# Nanobody variants against a plasmid stabilization protein

The target is a plasmid stabilization protein: MTYELTWSRQAKRAITHDLPEAVAAACLEFVLGPLRDNPHRVGKALRPPLDGLHSARRGEFRVVYAIDDGRVRIHLIDIRHRRDAYRSR

The starting nanobody, numbered sequentially along its chain: QWQLVESGGGLVQAGGSLRLSCTASGFTISNALMGWYRQTAGNEREWVAIIFDDGSARYADSVKGRFTISRDNAKNTVYLQMNSLKPEDTAVYYCAAYDVGRGPSTHWGQGTPVTVSS

A model of the two together, with the target as the first chain:
Amino acid sequence: MTYELTWSRQAKRAITHDLPEAVAAACLEFVLGPLRDNPHRVGKALRPPLDGLHSARRGEFRVVYAIDDGRVRIHLIDIRHRRDAYRSR
Amino acid sequence: QWQLVESGGGLVQAGGSLRLSCTASGFTISNALMGWYRQTAGNEREWVAIIFDDGSARYADSVKGRFTISRDNAKNTVYLQMNSLKPEDTAVYYCAAYDVGRGPSTHWGQGTPVTVSS
Repeated sequence: MTYELTWSRQAKRAITHDLPEAVAAACLEFVLGPLRDNPHRVGKALRPPLDGLHSARRGEFRVVYAIDDGRVRIHLIDIRHRRDAYRSR
Repeated sequence: QWQLVESGGGLVQAGGSLRLSCTASGFTISNALMGWYRQTAGNEREWVAIIFDDGSARYADSVKGRFTISRDNAKNTVYLQMNSLKPEDTAVYYCAAYDVGRGPSTHWGQGTPVTVSS
């Protein structure tokens, strides 16, 4: 069973603008394939205060998403490049 | 019945241009993420371009600046304008539509071959 994806404005922006092109391509392949096919297995449930959400990491990106099993849908909330420790800006 | 039908492929010399079209029937593309992919023999399909329902788009590095994806929702059609073609652009080009609410969650076209000769 393949879940339907919905995209937050932030997730669309990550794909179209914020991520480097190679990372955006890899992220698309992941969310449109493995994530849709098995959202419970490819990521992990987040702890409070983000309980109810899931996170998956692949290479240089991280996807935060919500699963609605009743409607067979995933909502992509946030997509980020792998975090760097940024202290001095 | 749902279909995506690609057209516009063919043989072109390096430096030339082609415009690919992908027309959907049996479902609307108006709210769908649409994409173009390509595949050479013995390799996996590779992403070329995507376009969201709001018109925002992203391109693979290898085609950026040369290819343009666009959509015409009134005609239920997505286009790929390919300029400054190179022999390495030779492939079968596929259109994809995602999460359209009818049939499979991903709809693929049959592919349109493009050959770029030097």

All structures and binding effects here are computed rather than measured, so however plausible they look, they remain predictions.

1. What does R58N do in the nanobody's CDR2 loop? Computed binding goes down. Arg58 hydrogen-bonds to the target's backbone at Ile15 and Leu19 and rests against its Thr16 and Glu21, whereas the mutant cannot be placed reliably on the target. Asparagine is probably too short to reach the same backbone groups. The starting design remains the parent sequence, the one on which new swaps are made and judged.

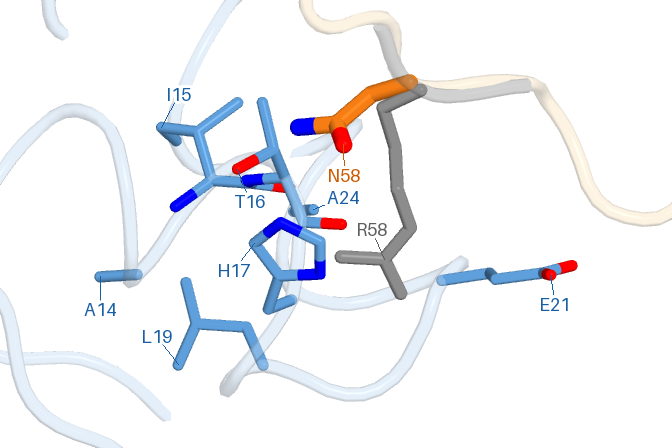
R58N laid onto the parent's pose, with the old side chain gray, the new one orange, and target residues including Ile15, Leu19 and Glu21 blue. The close-ups each come from a single predicted structure, whose polar contacts are dashed; a bond that most other predictions lack is treated as absent in the text.

2. How does D99K, a charge reversal in CDR3, fare? Computed binding stays about level, and the swap is not kept. Asp99 forms a salt bridge with the target's Arg36, hydrogen-bonds to its Leu5 backbone and touches its Glu4. Lys99 trades these for a backbone hydrogen bond to Arg36, while the nanobody's Thr106 loses its bond to that arginine. A negative charge here appears dispensable.

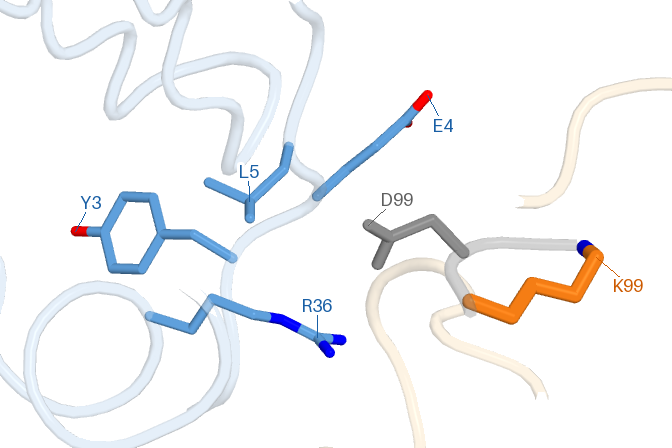
D99K beside target residues Glu4, Leu5 and Arg36.

3. What happens when D53W puts tryptophan into CDR2? It is predicted to weaken binding sharply. Asp53 makes a salt bridge with Lys12 on a target helix. Tryptophan is much larger and has no charge to offer the lysine, and either difference could explain why the mutant has no dependable docked position.

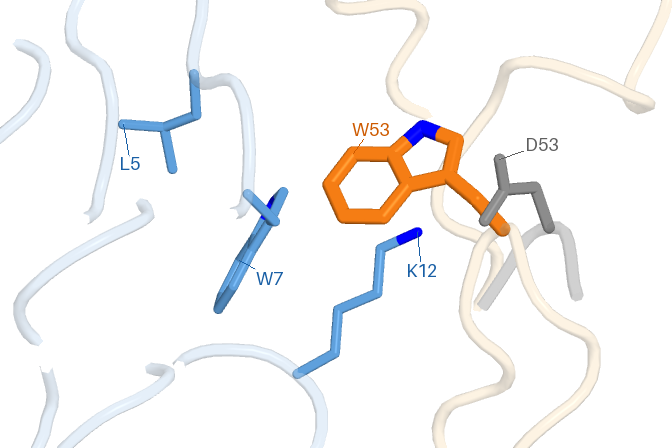
D53W laid onto the parent's pose, with target residues Leu5, Trp7 and Lys12.

4. Does shrinking a CDR3 side chain with Y98T matter? Computed binding hardly moves, so the parent sequence stands. Threonine touches the target's Leu32, as tyrosine does. Elsewhere, the nanobody's Trp47 gains contact with target Glu21 and Ala24, its Leu33 leaves Leu32, and its Asp99 shifts from target Glu4 and Leu5 to Trp7. These gains and losses may roughly cancel.

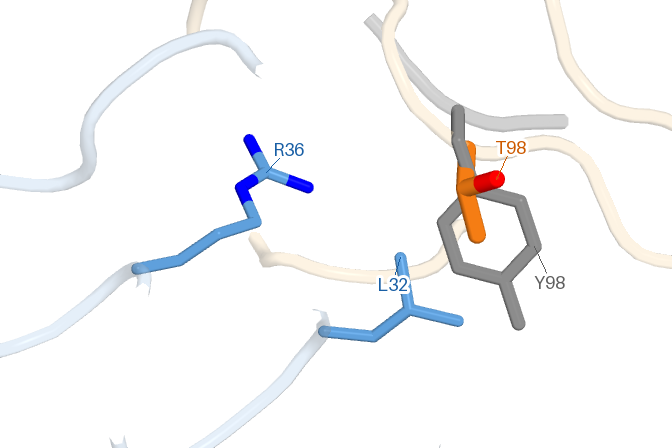
Y98T with target residues Leu32 and Arg36.

5. What about the CDR2 pair S56E+R58N? Computed binding goes down steeply. The nanobody's Ser56 only grazes target Thr16, while Arg58 supplies hydrogen bonds to the target's backbone, and with both replaced no clear binding arrangement emerges. The drop exceeds that for R58N alone, suggesting that Glu56 adds a cost, at least in this combination.

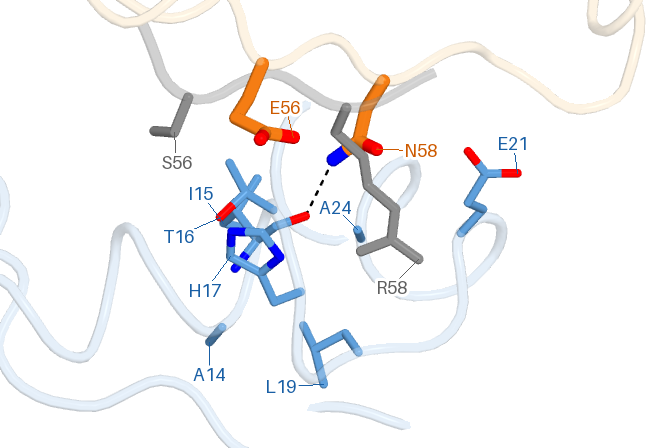
S56E+R58N with target residues including Ile15, Thr16, Leu19 and Glu21.

6. How does CDR2 respond to the charge reversal D54R? The swap is predicted to weaken binding greatly. Asp54 has only a glancing contact with the target's Lys12, yet with arginine here the whole placement becomes uncertain. A plausible reason is that charges act at a distance: aspartate attracts the nearby lysine, and arginine would repel it.

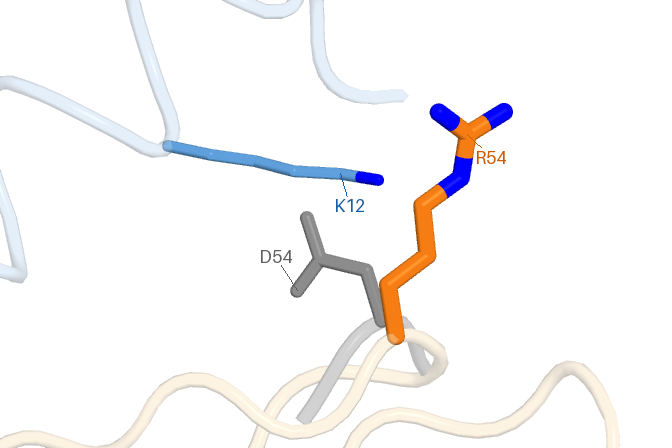
D54R laid onto the parent's pose, near target Lys12.

7. What comes of A57H, also in CDR2? Computed binding goes up a great deal, and this mutant becomes the parent sequence. Histidine, like alanine, merely brushes the target's Thr16. In the nanobody's framework, Trp47 gains contact with target Glu21, while Asp61 loses its backbone hydrogen bond to that residue. These small shifts do not explain so large a gain.

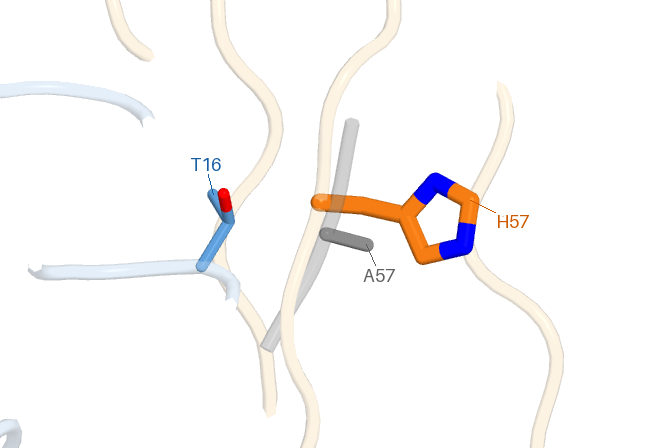
A57H next to target Thr16.

8. With His57 in place, what does D53Y do? It sends computed binding far down. The salt bridge from the nanobody's Asp53 to the target's Lys12 can no longer form, and the modelled complex is unreliable. Tyrosine and tryptophan give the same result, which fits a need for negative charge, a small side chain, or both.

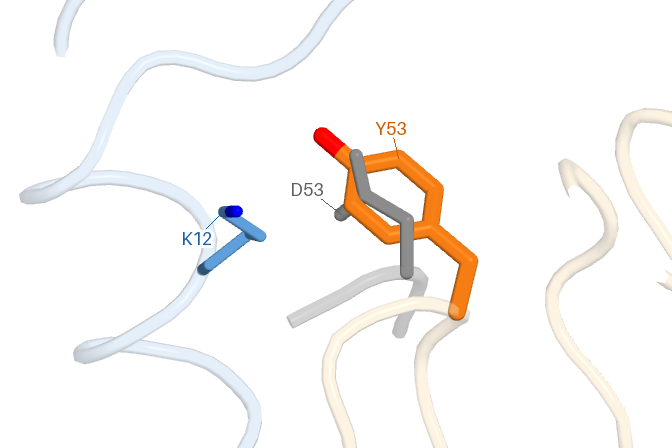
D53Y next to target Lys12.

9. What is the effect of making a CDR3 position hydrophobic with D99I? It is predicted to weaken binding. Asp99 engages the target's Glu4, Leu5 and Arg36, but isoleucine finds no lasting partner. The nanobody's Thr106 also loses its hydrogen bond to Arg36, and its Ser105 moves from target Thr2 to Arg36. Since lysine is tolerated here, lost polarity is a likelier cause than lost negative charge.

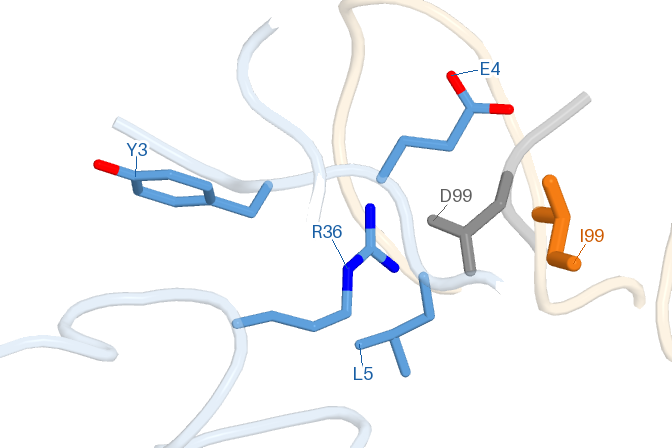
D99I with target residues Glu4, Leu5 and Arg36.

10. How does a larger side chain in CDR1, L33W, work out? Computed binding goes down by a wide margin. Leu33 nestles against a hydrophobic patch formed by the target's Trp7 and Leu32. Tryptophan is hydrophobic too, but the mutant has no well-defined fit, so its double ring may simply be too big for the space.

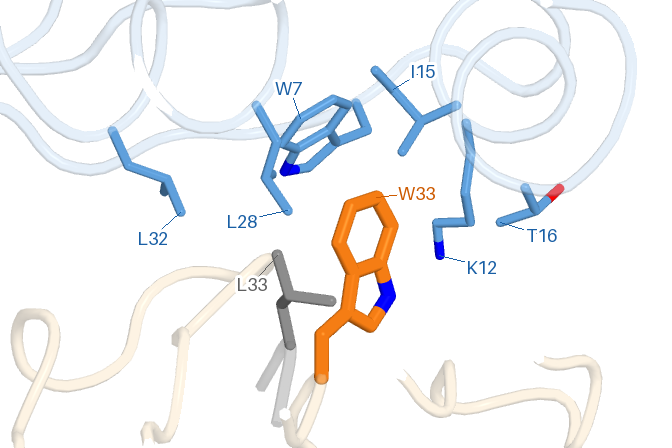
L33W among target residues including Trp7, Leu28 and Leu32.

11. Where does D99L leave the design? Computed binding goes down. In place of aspartate's salt bridge to target Arg36 and hydrogen bond to the target's Leu5 backbone, leucine offers only a faint touch on Arg36. The nanobody's Thr106 again loses its bond to that arginine. Leucine and isoleucine branch differently yet fare alike, pointing to their shared nonpolar character.

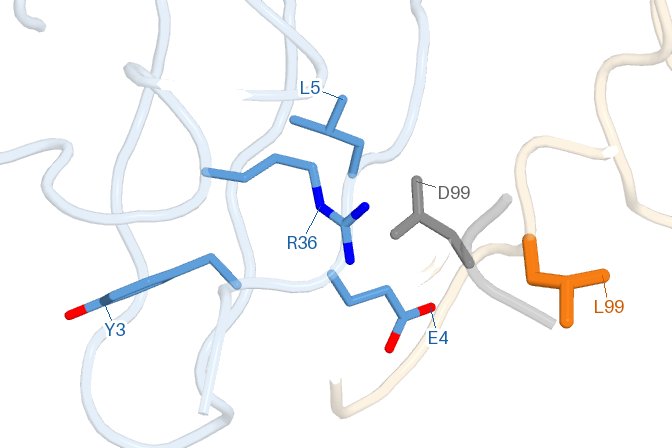
D99L with target residues Glu4, Leu5 and Arg36.

12. What if G101Y gives a CDR3 glycine a ring? The swap is predicted to weaken binding. Gly101 skims the target's Glu4, and tyrosine makes no consistent contact despite its size, although the nanobody's Asp61 regains its backbone hydrogen bond to target Glu21. The contacts say little about the loss; perhaps the loop relies on glycine's flexibility.

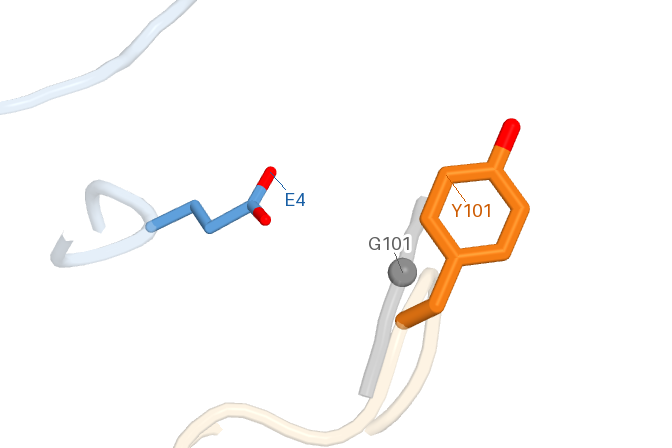
G101Y near target Glu4.

13. What follows from F52I, one hydrophobic residue for another in CDR2? Computed binding drops sharply. Phe52 lies across the target's Trp7, Lys12, Ile15 and Thr16, spanning a strand and a helix. With isoleucine, the nanobody's position is left in doubt. A smaller, branched side chain probably cannot cover the surface that the flat ring does.

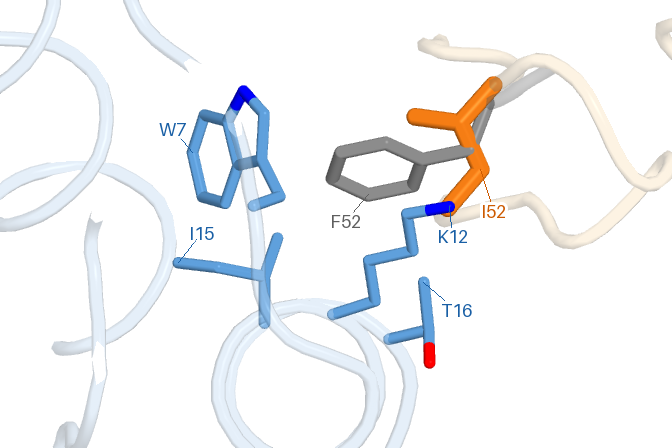
F52I laid onto the parent's pose, with target residues Trp7, Lys12, Ile15 and Thr16.

14. Does changing a CDR3 ring with Y98H make a difference? It is predicted to strengthen binding and joins A57H in the parent sequence. His98 keeps the contact with target Leu32. The nanobody's Ser105 leaves target Thr2 to hydrogen-bond with the Leu32 backbone and lean on target Arg36, and its Asp61 regains the bond to target Glu21. Contacts with the target's Ala25 and Glu4 are lost. The benefit may come from how the surrounding loop settles.

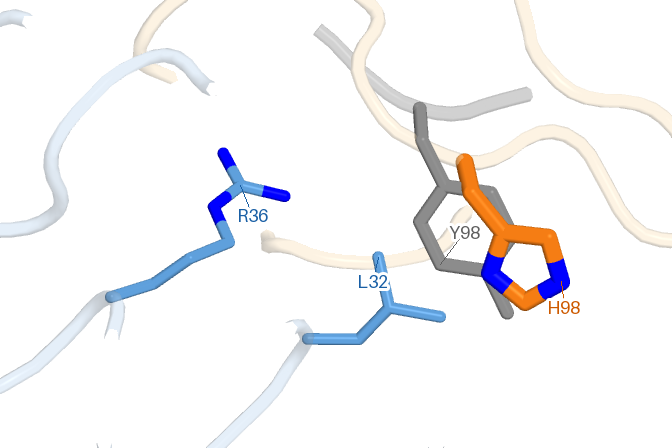
Y98H with target residues Leu32 and Arg36.

15. How does the CDR3 pair D99N+P104E perform? Computed binding goes up, and both swaps enter the parent sequence. Asn99 gives up aspartate's salt bridge to target Arg36 and hydrogen bond to target Trp7, but stays against the target's Leu5 and bonds to its backbone. Where Pro104 has no stable contact, Glu104 makes a backbone hydrogen bond to Arg36. The nanobody's Gly103 also pairs backbone to backbone with target Thr2, while its Ser105 releases target Leu32 and Arg36. Neither swap is tested alone, so the credit cannot be divided.

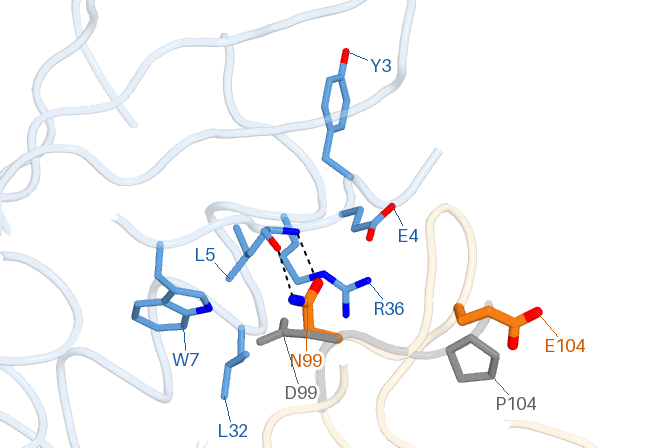
D99N+P104E with target residues including Leu5, Trp7, Leu32 and Arg36.

16. What does the polar swap F52Q do in CDR2? It is predicted to weaken binding severely. Phenylalanine's ring covers the target's Trp7 and the neighboring helix, and the glutamine mutant yields no trustworthy complex. Taken with the isoleucine result, this suggests that the site favors a broad aromatic face.

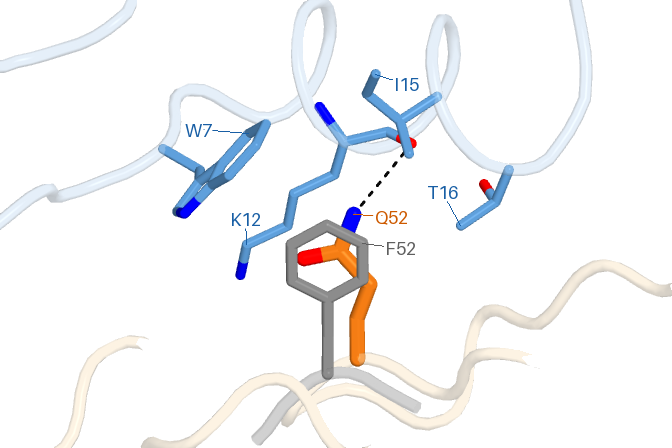
F52Q with target residues Trp7, Lys12, Ile15 and Thr16.

17. What happens when Y59R adds a positive charge to CDR2? Computed binding is essentially unchanged, and the parent sequence keeps Tyr59. Neither tyrosine nor arginine stays in contact with the target, which probably explains why such different chemistry matters so little.

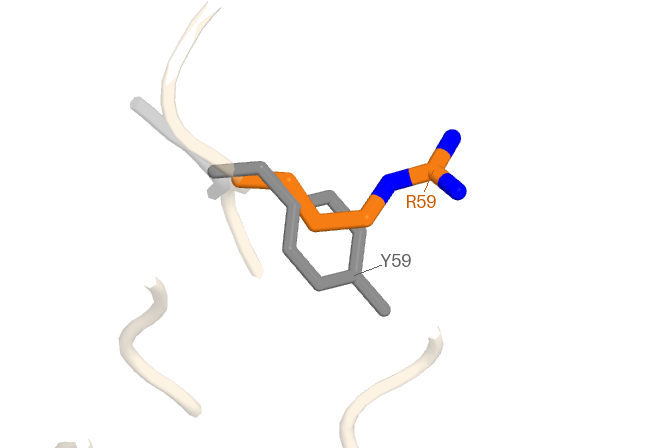
Y59R, with no target residue close enough to be drawn.

18. How does the CDR2 swap R58Y turn out? Computed binding goes down heavily. Arg58 hydrogen-bonds to the backbone of target Ile15 and Leu19 and lies against target Thr16, while the tyrosine mutant cannot be positioned with any certainty. Like asparagine, tyrosine seems unable to match arginine's long, flexible reach and hydrogen-donating tip.

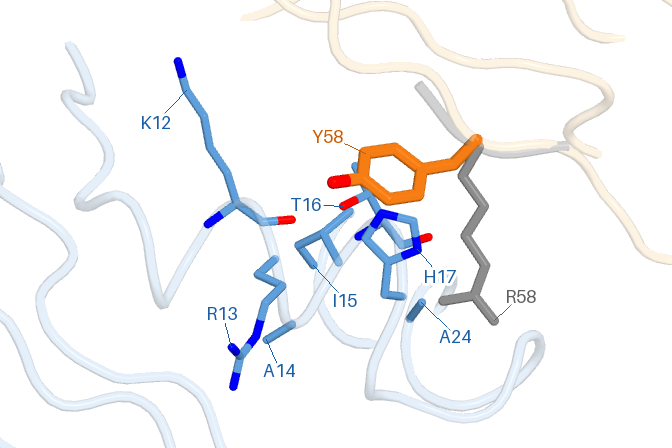
R58Y laid onto the parent's pose, with target residues including Ile15, Thr16 and His17.

The best design overall is A57H+Y98H+D99N+P104E, whose computed binding is far above that of the start and whose interface is predicted with confidence: QWQLVESGGGLVQAGGSLRLSCTASGFTISNALMGWYRQTAGNEREWVAIIFDDGSHRYADSVKGRFTISRDNAKNTVYLQMNSLKPEDTAVYYCAAHNVGRGESTHWGQGTPVTVSS

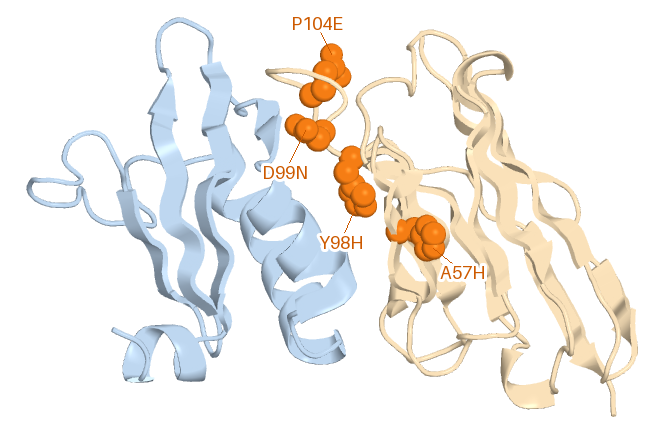
The whole final complex, with the target pale blue, the nanobody pale orange, and side chains that differ from the start as orange spheres.

So what does this target want from a binder? The predictions favor an interface anchored by CDR2. The nanobody's position 52 calls for an aromatic ring over target Trp7, Lys12, Ile15 and Thr16. Positions 53 and 54 suit aspartates, both of which form salt bridges with target Lys12 in the final design, and position 58 suits an arginine that reaches the target's backbone at Ile15 and Leu19. Histidine at 57 brings a large predicted gain for reasons the contacts leave open. Around this core, the nanobody's Leu33 meets target Leu32, and its Ile50 and Trp47, neither of them varied, meet target Leu28 and Ala25 respectively.

In CDR3, the predictions favor histidine at 98 against target Leu32, glycine at 101, and a polar residue at 99, with Asn99 and Glu104 together doing best. Much of this loop's modelled grip comes from hydrogen bonds involving backbone atoms, made with the target's Thr2, Leu5, Arg36 and Arg71.

The predictions argue against removing the nanobody's Phe52 ring or replacing its Arg58, against bulky aromatics at 33, 53 or 101, against a positive charge at 54, and against hydrophobic side chains at 99.